A nanobody against a helix-turn-helix transcriptional regulator from Bacillales

Target sequence: MNEMSEKIRIALIKKGMTLTQLAEKMGVSQPNLSKKLKRNNFNEEELRRIAKLLDMKYEAYFVMGDGTKI

Starting nanobody sequence: QVQLVESGGGLVQAGDSLRLSCAASGRTFSSYYMGWFRQALGKEREFVAVISRRNSFTYYTDSVKGRFTISRDNAKNTVYLQMNSLKPEDTAVYYCARLNEDDFDGILQAGGYDYWGQGTQVTVSS

Predicted starting complex, target first:
């Protein structure tokens, strides 16, 4: 299972954006973003913002036993 | 304290295949991105391929896409580079390297890697 930090790393490579560029767009220092990435310490607000900055969609849902998503 | 040892190089003809192996020492191999670089005579060491921690993502320099495949076996602490349809311009010393986890911006550059093997020579004759 890929943790969310790994998904962010992969997205950066695929989008041709550096961690430094993402940090700049987020208004944080690169060391602080790198630390959060290493610790996988992102809340949902941060993930939605990262997705927007990468021109990607962030989706999250719970899946019930019958397959229904909420 | 990490050692990387490449093997599998040799002299081959254009169109041939080779498989390189990189055996890693150390108990945290599975926690790191691993890369292959190459250095032709008189040139700088250049990025070839990188693989994520669990074989979930690979990325290649344009000149090898479709011909080279990077893979890893975390149980054996080994990373591989399968090189198909070799060309004379692939002639180089090939190096295995471990990405510095604190320098992800350097993932496509030699400067981002903190441990290196000694290299294995690949020579492709026309």
């Amino acid at each position: 299972m890929n943790e969310m930090s790994e998904k962010i790393r992969i997205a950066l490579i695929k989008k041709g954006m550096t961690l430094t560029q993402l940090a700049e767009k987020m208004g944080v220092s690169q060391p602080n973003l790198s630390k959060k990435l290493k610790r996988n310490n992102f809340n949902e607000e941060e993930l939605r913002r990262i997705a927007k900055l990468l021109d990607m969609k962030y989706e999250a849902y719970f899946v019930m036993g019958d397959g229904t998503k909420i | 304290q990490v050692q990387l040892v490449e093997s599998g190089g040799g002299l081959v003809q254009a169109g041939d295949s080779l498989r390189l192996s990189c055996a890693a020492s150390g108990r945290t191999f599975s926690s790191y991105y691993m890369g292959w670089f190459r250095q032709a005579l008189g040139k700088e060491r250049e990025f070839v391929a990188v693989i994520s921690r669990r074989n979930s993502f690979t990325y290649y320099t344009d000149s090898v896409k479709g011909r080279f495949t990077i893979s890893r076996d975390n149980a054996k602490n080994t990373v591989y580079l399968q090189m198909n349809s070799l060309k004379p311009e692939d002639t180089a010393v090939y190096y295995c390297a471990r990405l510095n986890e604190d320098d992800f911006d350097g993932i496509l550059q030699a400067g981002g890697y903190d441990y290196w093997g000694q290299g294995t020579q690949v020579t492709v004759s026309s």

The site centers on a target helix that presents the charged residues E6, R9 and K14 around the nonpolar I10, L12 and I13. It extends to T18, L19 and T20, where another helix begins, and to K38. All three of the binder's CDR loops reach this surface. Residues are numbered sequentially along each chain, not by an antibody scheme.

The complexes described here are models, and every binding outcome is predicted from them rather than measured. Each variant is made from the running best, initially the starting nanobody, and compared with it.

The first variant combines S52N, F104V and D105E. Binder S52 grazes target E6, F104 lies against target R9, L12 and I13, and D105 hydrogen-bonds to the target's T20 side chain and the backbone of L19 and T20. Predicted binding is diminished, and no reliable pose emerges. Valine offers less nonpolar surface and glutamate pushes the carboxylate farther out, but the effects cannot be separated.

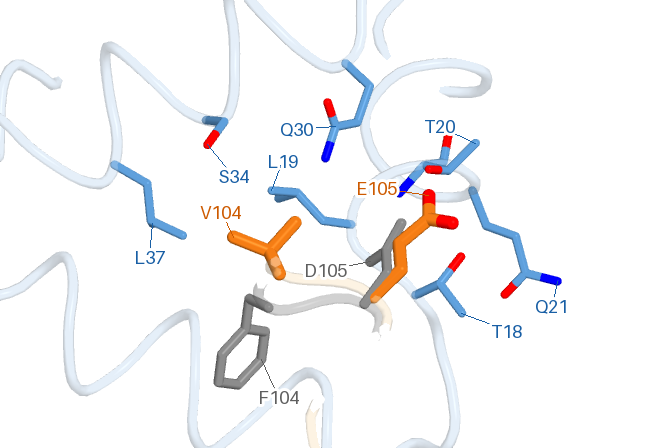
D105E and F104V, laid onto the earlier pose near target T18, L19 and T20, with old side chains gray, new ones orange and target residues blue. The close-ups each come from a single predicted structure, whose polar contacts are dashed; a bond that most other predictions lack is treated as absent in the text.

S56V and F57G alter CDR2, where S56 brushes target N2, E6 and I10, and F57 rests on I10, I13 and K14. The model estimates essentially no change in binding, so the running best stands. Glycine retains little contact, but V56 makes a backbone hydrogen bond with target K14, and binder Y33, Y59 and D105 find new contacts. These may offset the missing ring.

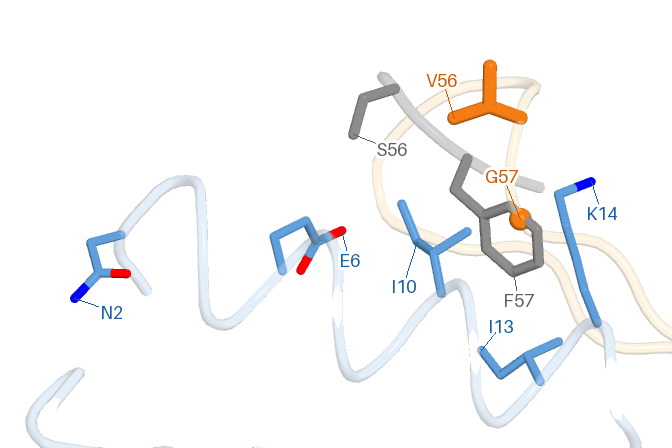
F57G and S56V with target E6, I10, I13 and K14.

F57M and D105E replace the ring over target I10, I13 and K14 and the aspartate at L19 and T20. Computed binding is weaker, with no dependable placement of the binder. Since position 57 can lose its ring in another setting, suspicion falls on the longer acid at 105.

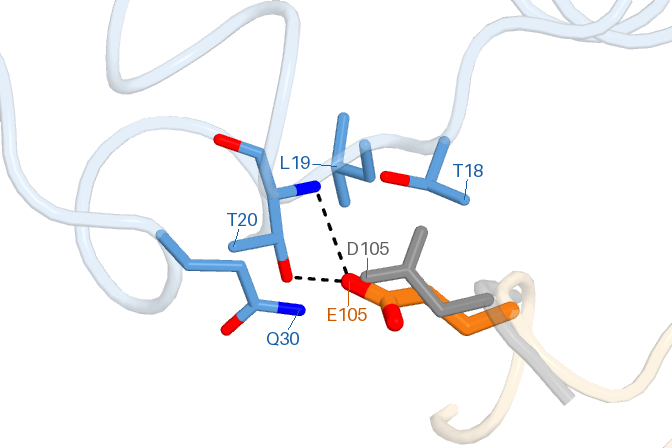
D105E with target T18, L19, T20 and Q30.

Y59W enlarges a ring that touches target I13, while D105H removes the carboxylate at L19 and T20. Predicted binding is greatly diminished and the pose is uncertain. Backbone NH groups at the start of a helix generally welcome a small anion, a role histidine would fill poorly, though the tryptophan may also contribute.

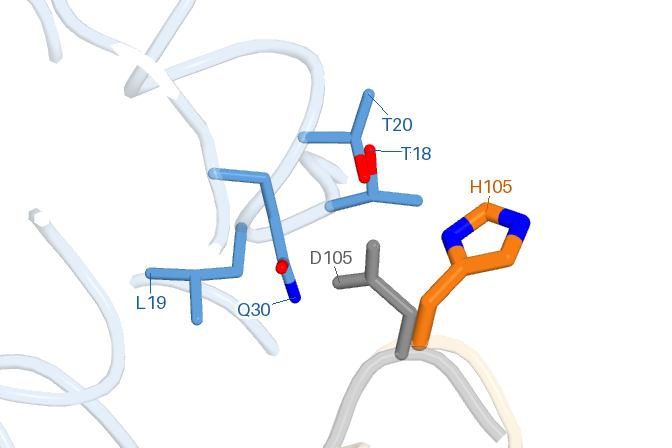
D105H, laid onto the earlier pose, with target T18, L19 and T20.

The next variant carries Y33L, S56A and D105E. Binder Y33 hydrogen-bonds to target E6 and leans on E6 and R9, S56 lies at the rim, and D105 holds L19 and T20. The model estimates a large loss of binding and settles on no clear complex. Leucine cannot make the tyrosine's hydrogen bond, which may compound a poor fit at 105.

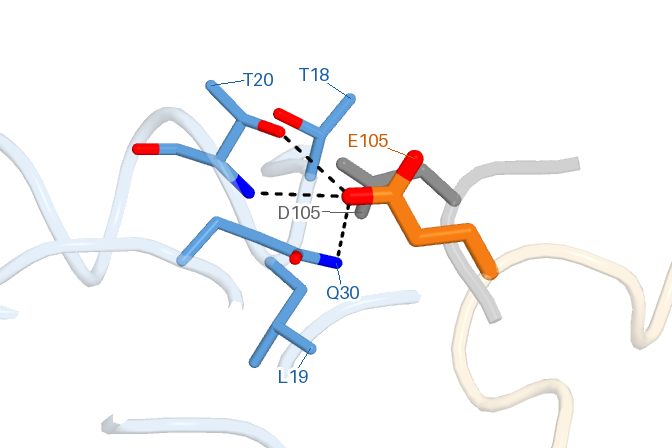
D105E beside target T18, L19 and T20.

Y59T shortens the side chain on target I13, and D105N turns the acid at L19 and T20 into an amide. The computed result is weaker binding, without a trustworthy pose. Asparagine keeps the size of aspartate, so charge may matter here, although the loss of the ring at 59 is an alternative explanation.

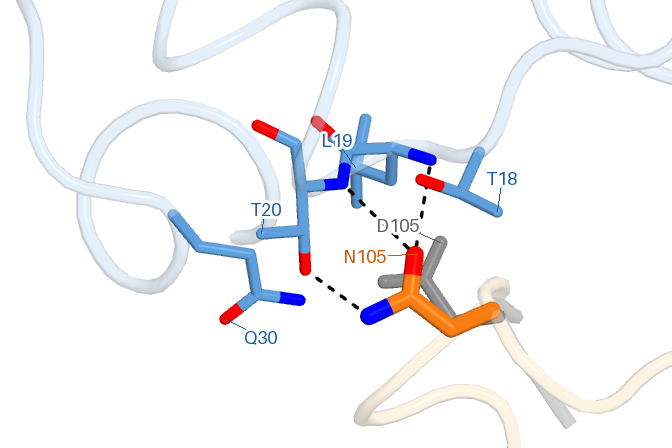
D105N with target T18, L19 and T20.

Y33P and D105S replace the tyrosine on target E6 and R9 and the aspartate on L19 and T20. Predicted binding falls sharply, and the binder has no well-defined position. Proline may distort CDR1, and a serine hydroxyl is unlikely to reproduce a carboxylate's hydrogen bonds.

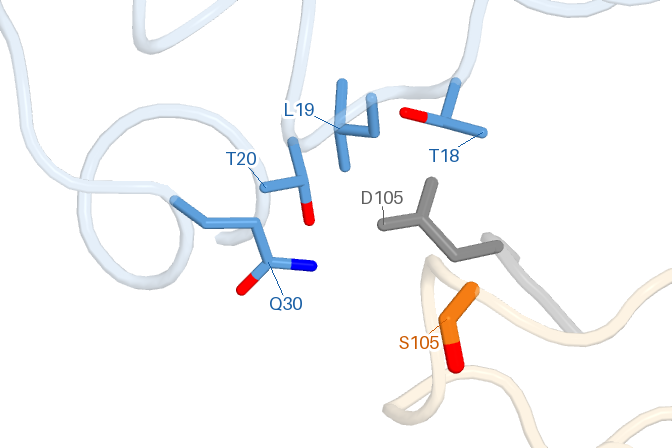
D105S, laid onto the earlier pose, with target T18, L19 and T20.

Y33W changes the same tyrosine on target E6 and R9, and E101D shortens a CDR3 residue with no lasting target contact. The model estimates a large boost in binding, and this variant becomes the running best. W33 still hydrogen-bonds to E6 and now covers I10 and I13 as well. D101 meets target K38, and binder R53 gains contact with E6. The indole plausibly buries more nonpolar surface while keeping a hydrogen-bond donor, but neither change is tested alone.

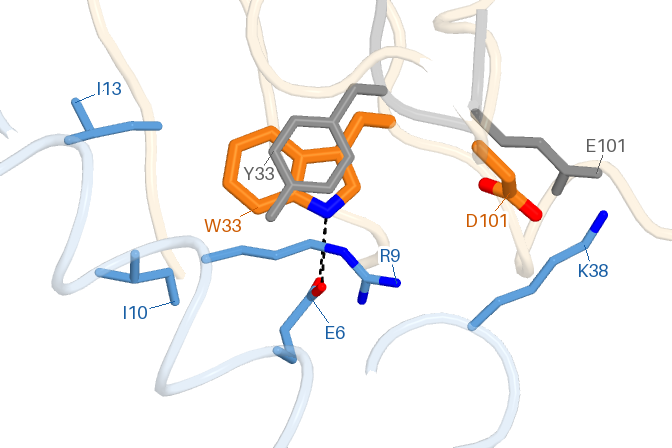
Y33W and E101D with target E6, R9, I10, I13 and K38.

N55L and S56G change two CDR2 residues that make no persistent contact in the running best. Computed binding is about the same, and the pair is not kept. L55 settles against target E3, E6, K7 and I10, while binder R53 loses a salt bridge to E3. The gain and loss may cancel.

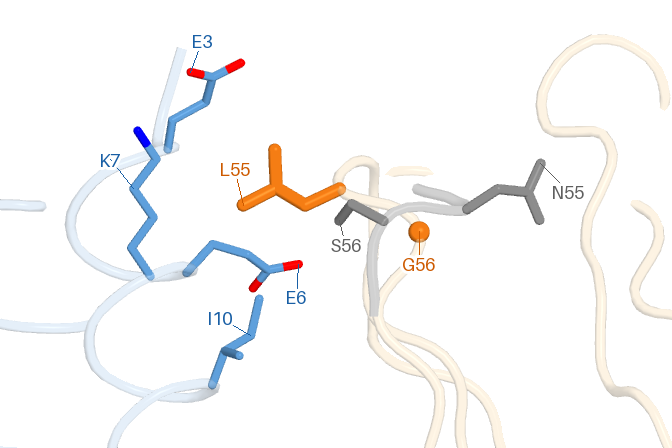
N55L and S56G with target E3, E6, K7 and I10, the old binder laid onto the new pose.

T58G changes a residue that stays clear of the target, and I107L one that only skims target I13. Predicted binding is enhanced, and both changes are carried forward. L107 now sits firmly on I13, perhaps because leucine branches farther from the backbone. G58 makes no steady contact, so any contribution from it is probably indirect.

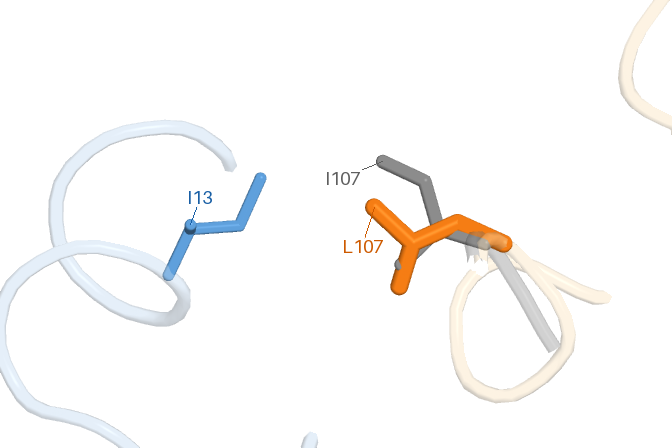
I107L with target I13.

R53T, F57R and L107F come next. Binder R53 forms a salt bridge with target E3 and contacts E6, but lies near the like-charged R9. F57 covers target I10, I13 and K14, and L107 touches I13. The model estimates much weaker binding. T53 hydrogen-bonds to E6 and F107 keeps contact with I13, but R57 brings a positive charge close to K14, and binder F104 slips off I13. Repulsion and poorer nonpolar packing are both plausible causes.

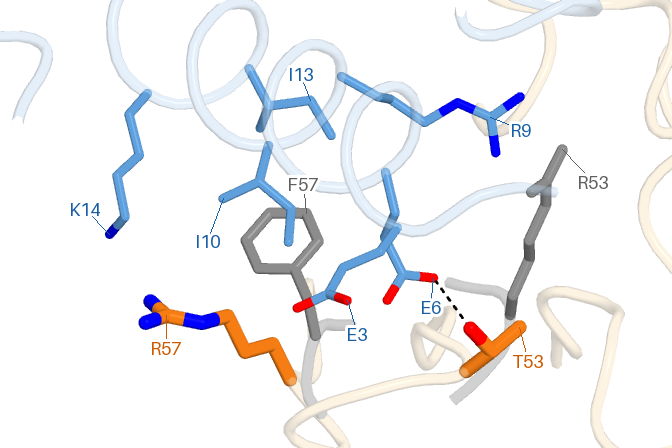
R53T and F57R with target E3, E6, R9, I10, I13 and K14.

R53S and F57E again replace the arginine at target E3 and E6 and the ring on I10, I13 and K14. Computed binding is far weaker. S53 hydrogen-bonds to E6 and E57 forms a salt bridge with K14, yet the packing at 57 and the bridge to E3 are gone. Together with the previous variant, this suggests that either charge is unwelcome beside the isoleucines, although both variants also put a small polar residue at 53.

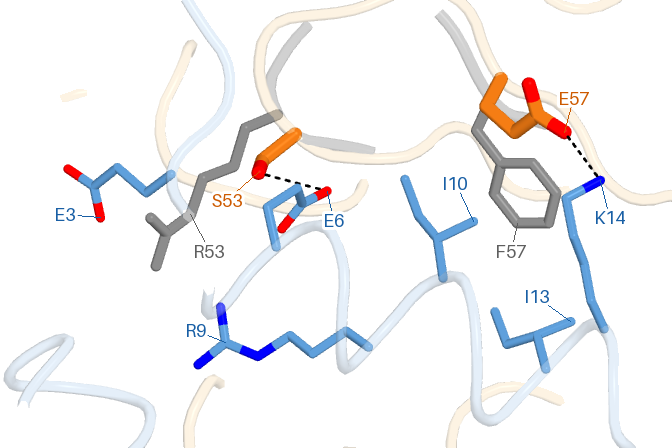
R53S and F57E with target E3, E6, R9, I10, I13 and K14.

S52K and L107R introduce long cations in place of a serine grazing target E6 and a leucine on I13. Predicted binding is greatly diminished, with no credible pose. Arginine is a poor partner for isoleucine, and lysine may not fit where serine does.

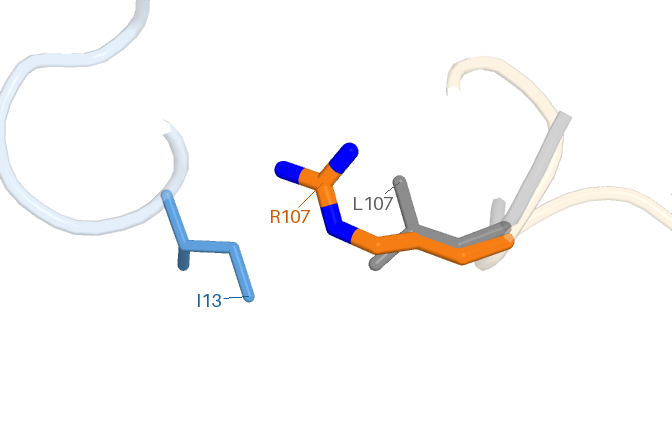
L107R with target I13.

R53P removes the arginine at target E3 and E6, and S56G a serine that brushes N2. The model estimates diminished binding. P53 rests on E6 but cannot bridge to E3. Binder S52 gains a hydrogen bond to E6, while W33 loses its hold on that residue. The new contacts apparently fall short of replacing the old in this setting.

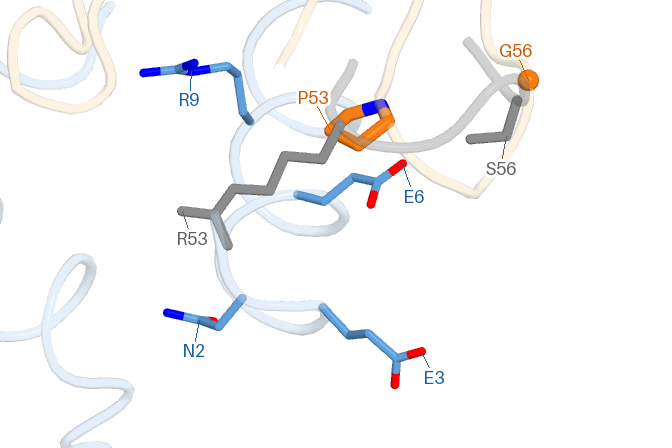
R53P and S56G with target N2, E3, E6 and R9.

F104Q and D105T replace the ring on target R9, L12 and I13 and the acid at L19 and T20. The computed result is much weaker binding and an unresolved pose. The likely reason is that CDR3 gives up a nonpolar contact and a charged hydrogen-bond acceptor together.

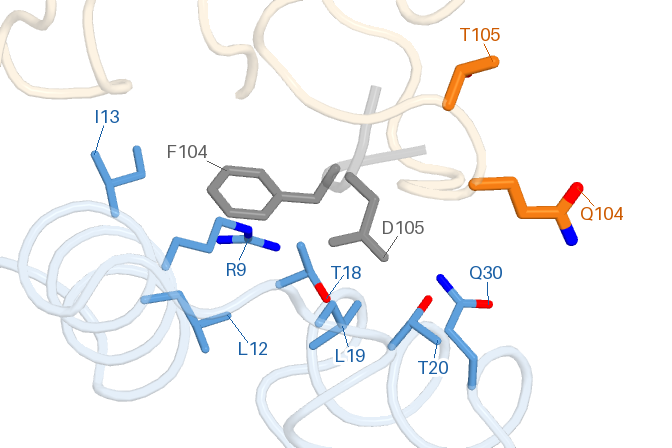
F104Q and D105T, laid onto the earlier pose, with target R9, L12, I13, L19 and T20.

D101E and D102S alter two residues at target K38, which D101 touches and D102 holds in a salt bridge. Predicted binding is preserved, and the running best is unchanged. E101 still touches K38 and S102 hydrogen-bonds to it, so a neutral polar partner seems adequate at 102 with an acid next door.

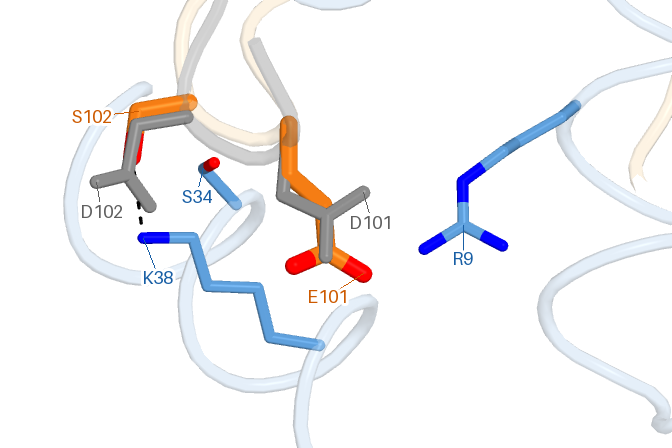
D101E and D102S with target R9, S34 and K38.

R53P, N55L and L108F combine the replacement of the arginine at target E3 and E6 with changes at two positions lacking steady contact. The model estimates stronger binding, making this the running best. P53 lies on E6, L55 spreads over E3, E6, K7 and I10, and F108 grazes I13. Binder S52, and the backbone at R54 and L55, hydrogen-bond with E6 as W33 releases it. Neither R53P nor N55L helps when paired with S56G, so the gain may depend on their combination, on retaining S56 or on F108.

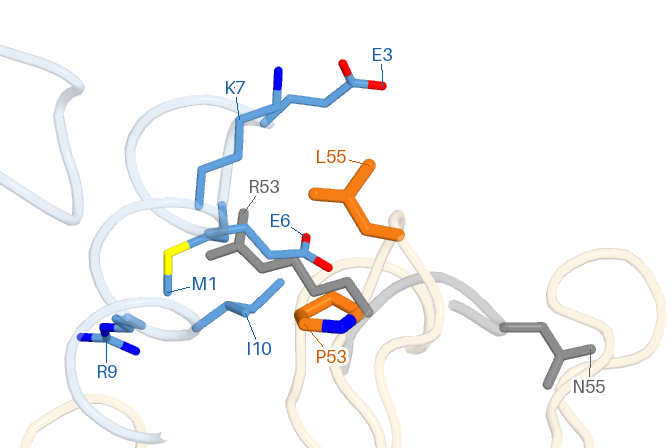
R53P and N55L with target E3, E6, K7, R9 and I10.

R54S changes a residue whose backbone hydrogen-bonds to target E6, and G106Y one without regular target contact. Computed binding is essentially unaltered, and neither is kept. S54 makes the same backbone bond, which does not require arginine, and Y106 finds no stable partner.

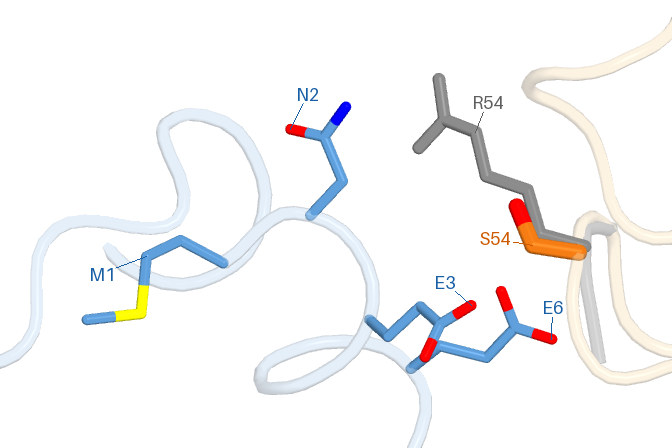
R54S with target M1, N2, E3 and E6.

The best design overall carries Y33W, R53P, N55L, T58G, E101D, I107L and L108F. It has a confidently modeled interface and is predicted to bind far better than the starting nanobody.

Final sequence: QVQLVESGGGLVQAGDSLRLSCAASGRTFSSYWMGWFRQALGKEREFVAVISPRLSFGYYTDSVKGRFTISRDNAKNTVYLQMNSLKPEDTAVYYCARLNDDDFDGLFQAGGYDYWGQGTQVTVSS

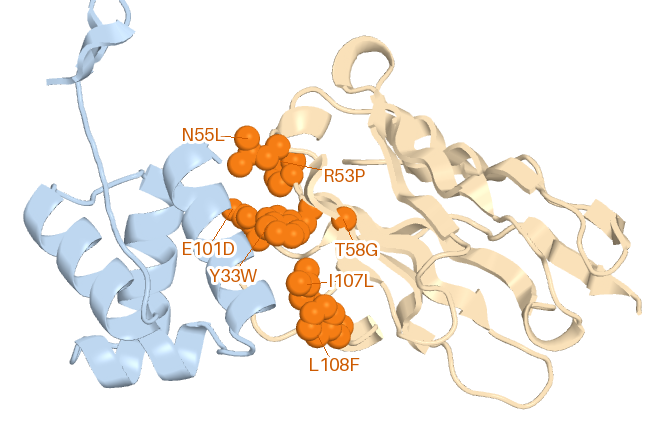
The whole final complex, with the target pale blue, the binder pale orange and side chains that differ from the start as orange spheres.

The predictions favor a binder that covers target I10, L12 and I13 with aromatic and aliphatic side chains. Tryptophan at 33, phenylalanine at 57 and 104, tyrosine at 59, and leucine at 55 and 107 supply that cover. Around it, serine at 52 and the CDR2 backbone hydrogen-bond to target E6, with proline at 53 favored only in the combination that includes L55 and F108. Aspartate at 101 pairs with target R9, and an acid or small polar residue at 102 meets K38. Aspartate at 105 appears especially suited to target L19 and T20: every variant replacing it has weaker predicted binding, though each also carries other changes.

The same predictions argue against charged residues at 57 or 107, a long side chain at 52, and giving up the rings at 33, 59 or 104, all judged from combined changes. The side chains at 54 and 106 appear more forgiving.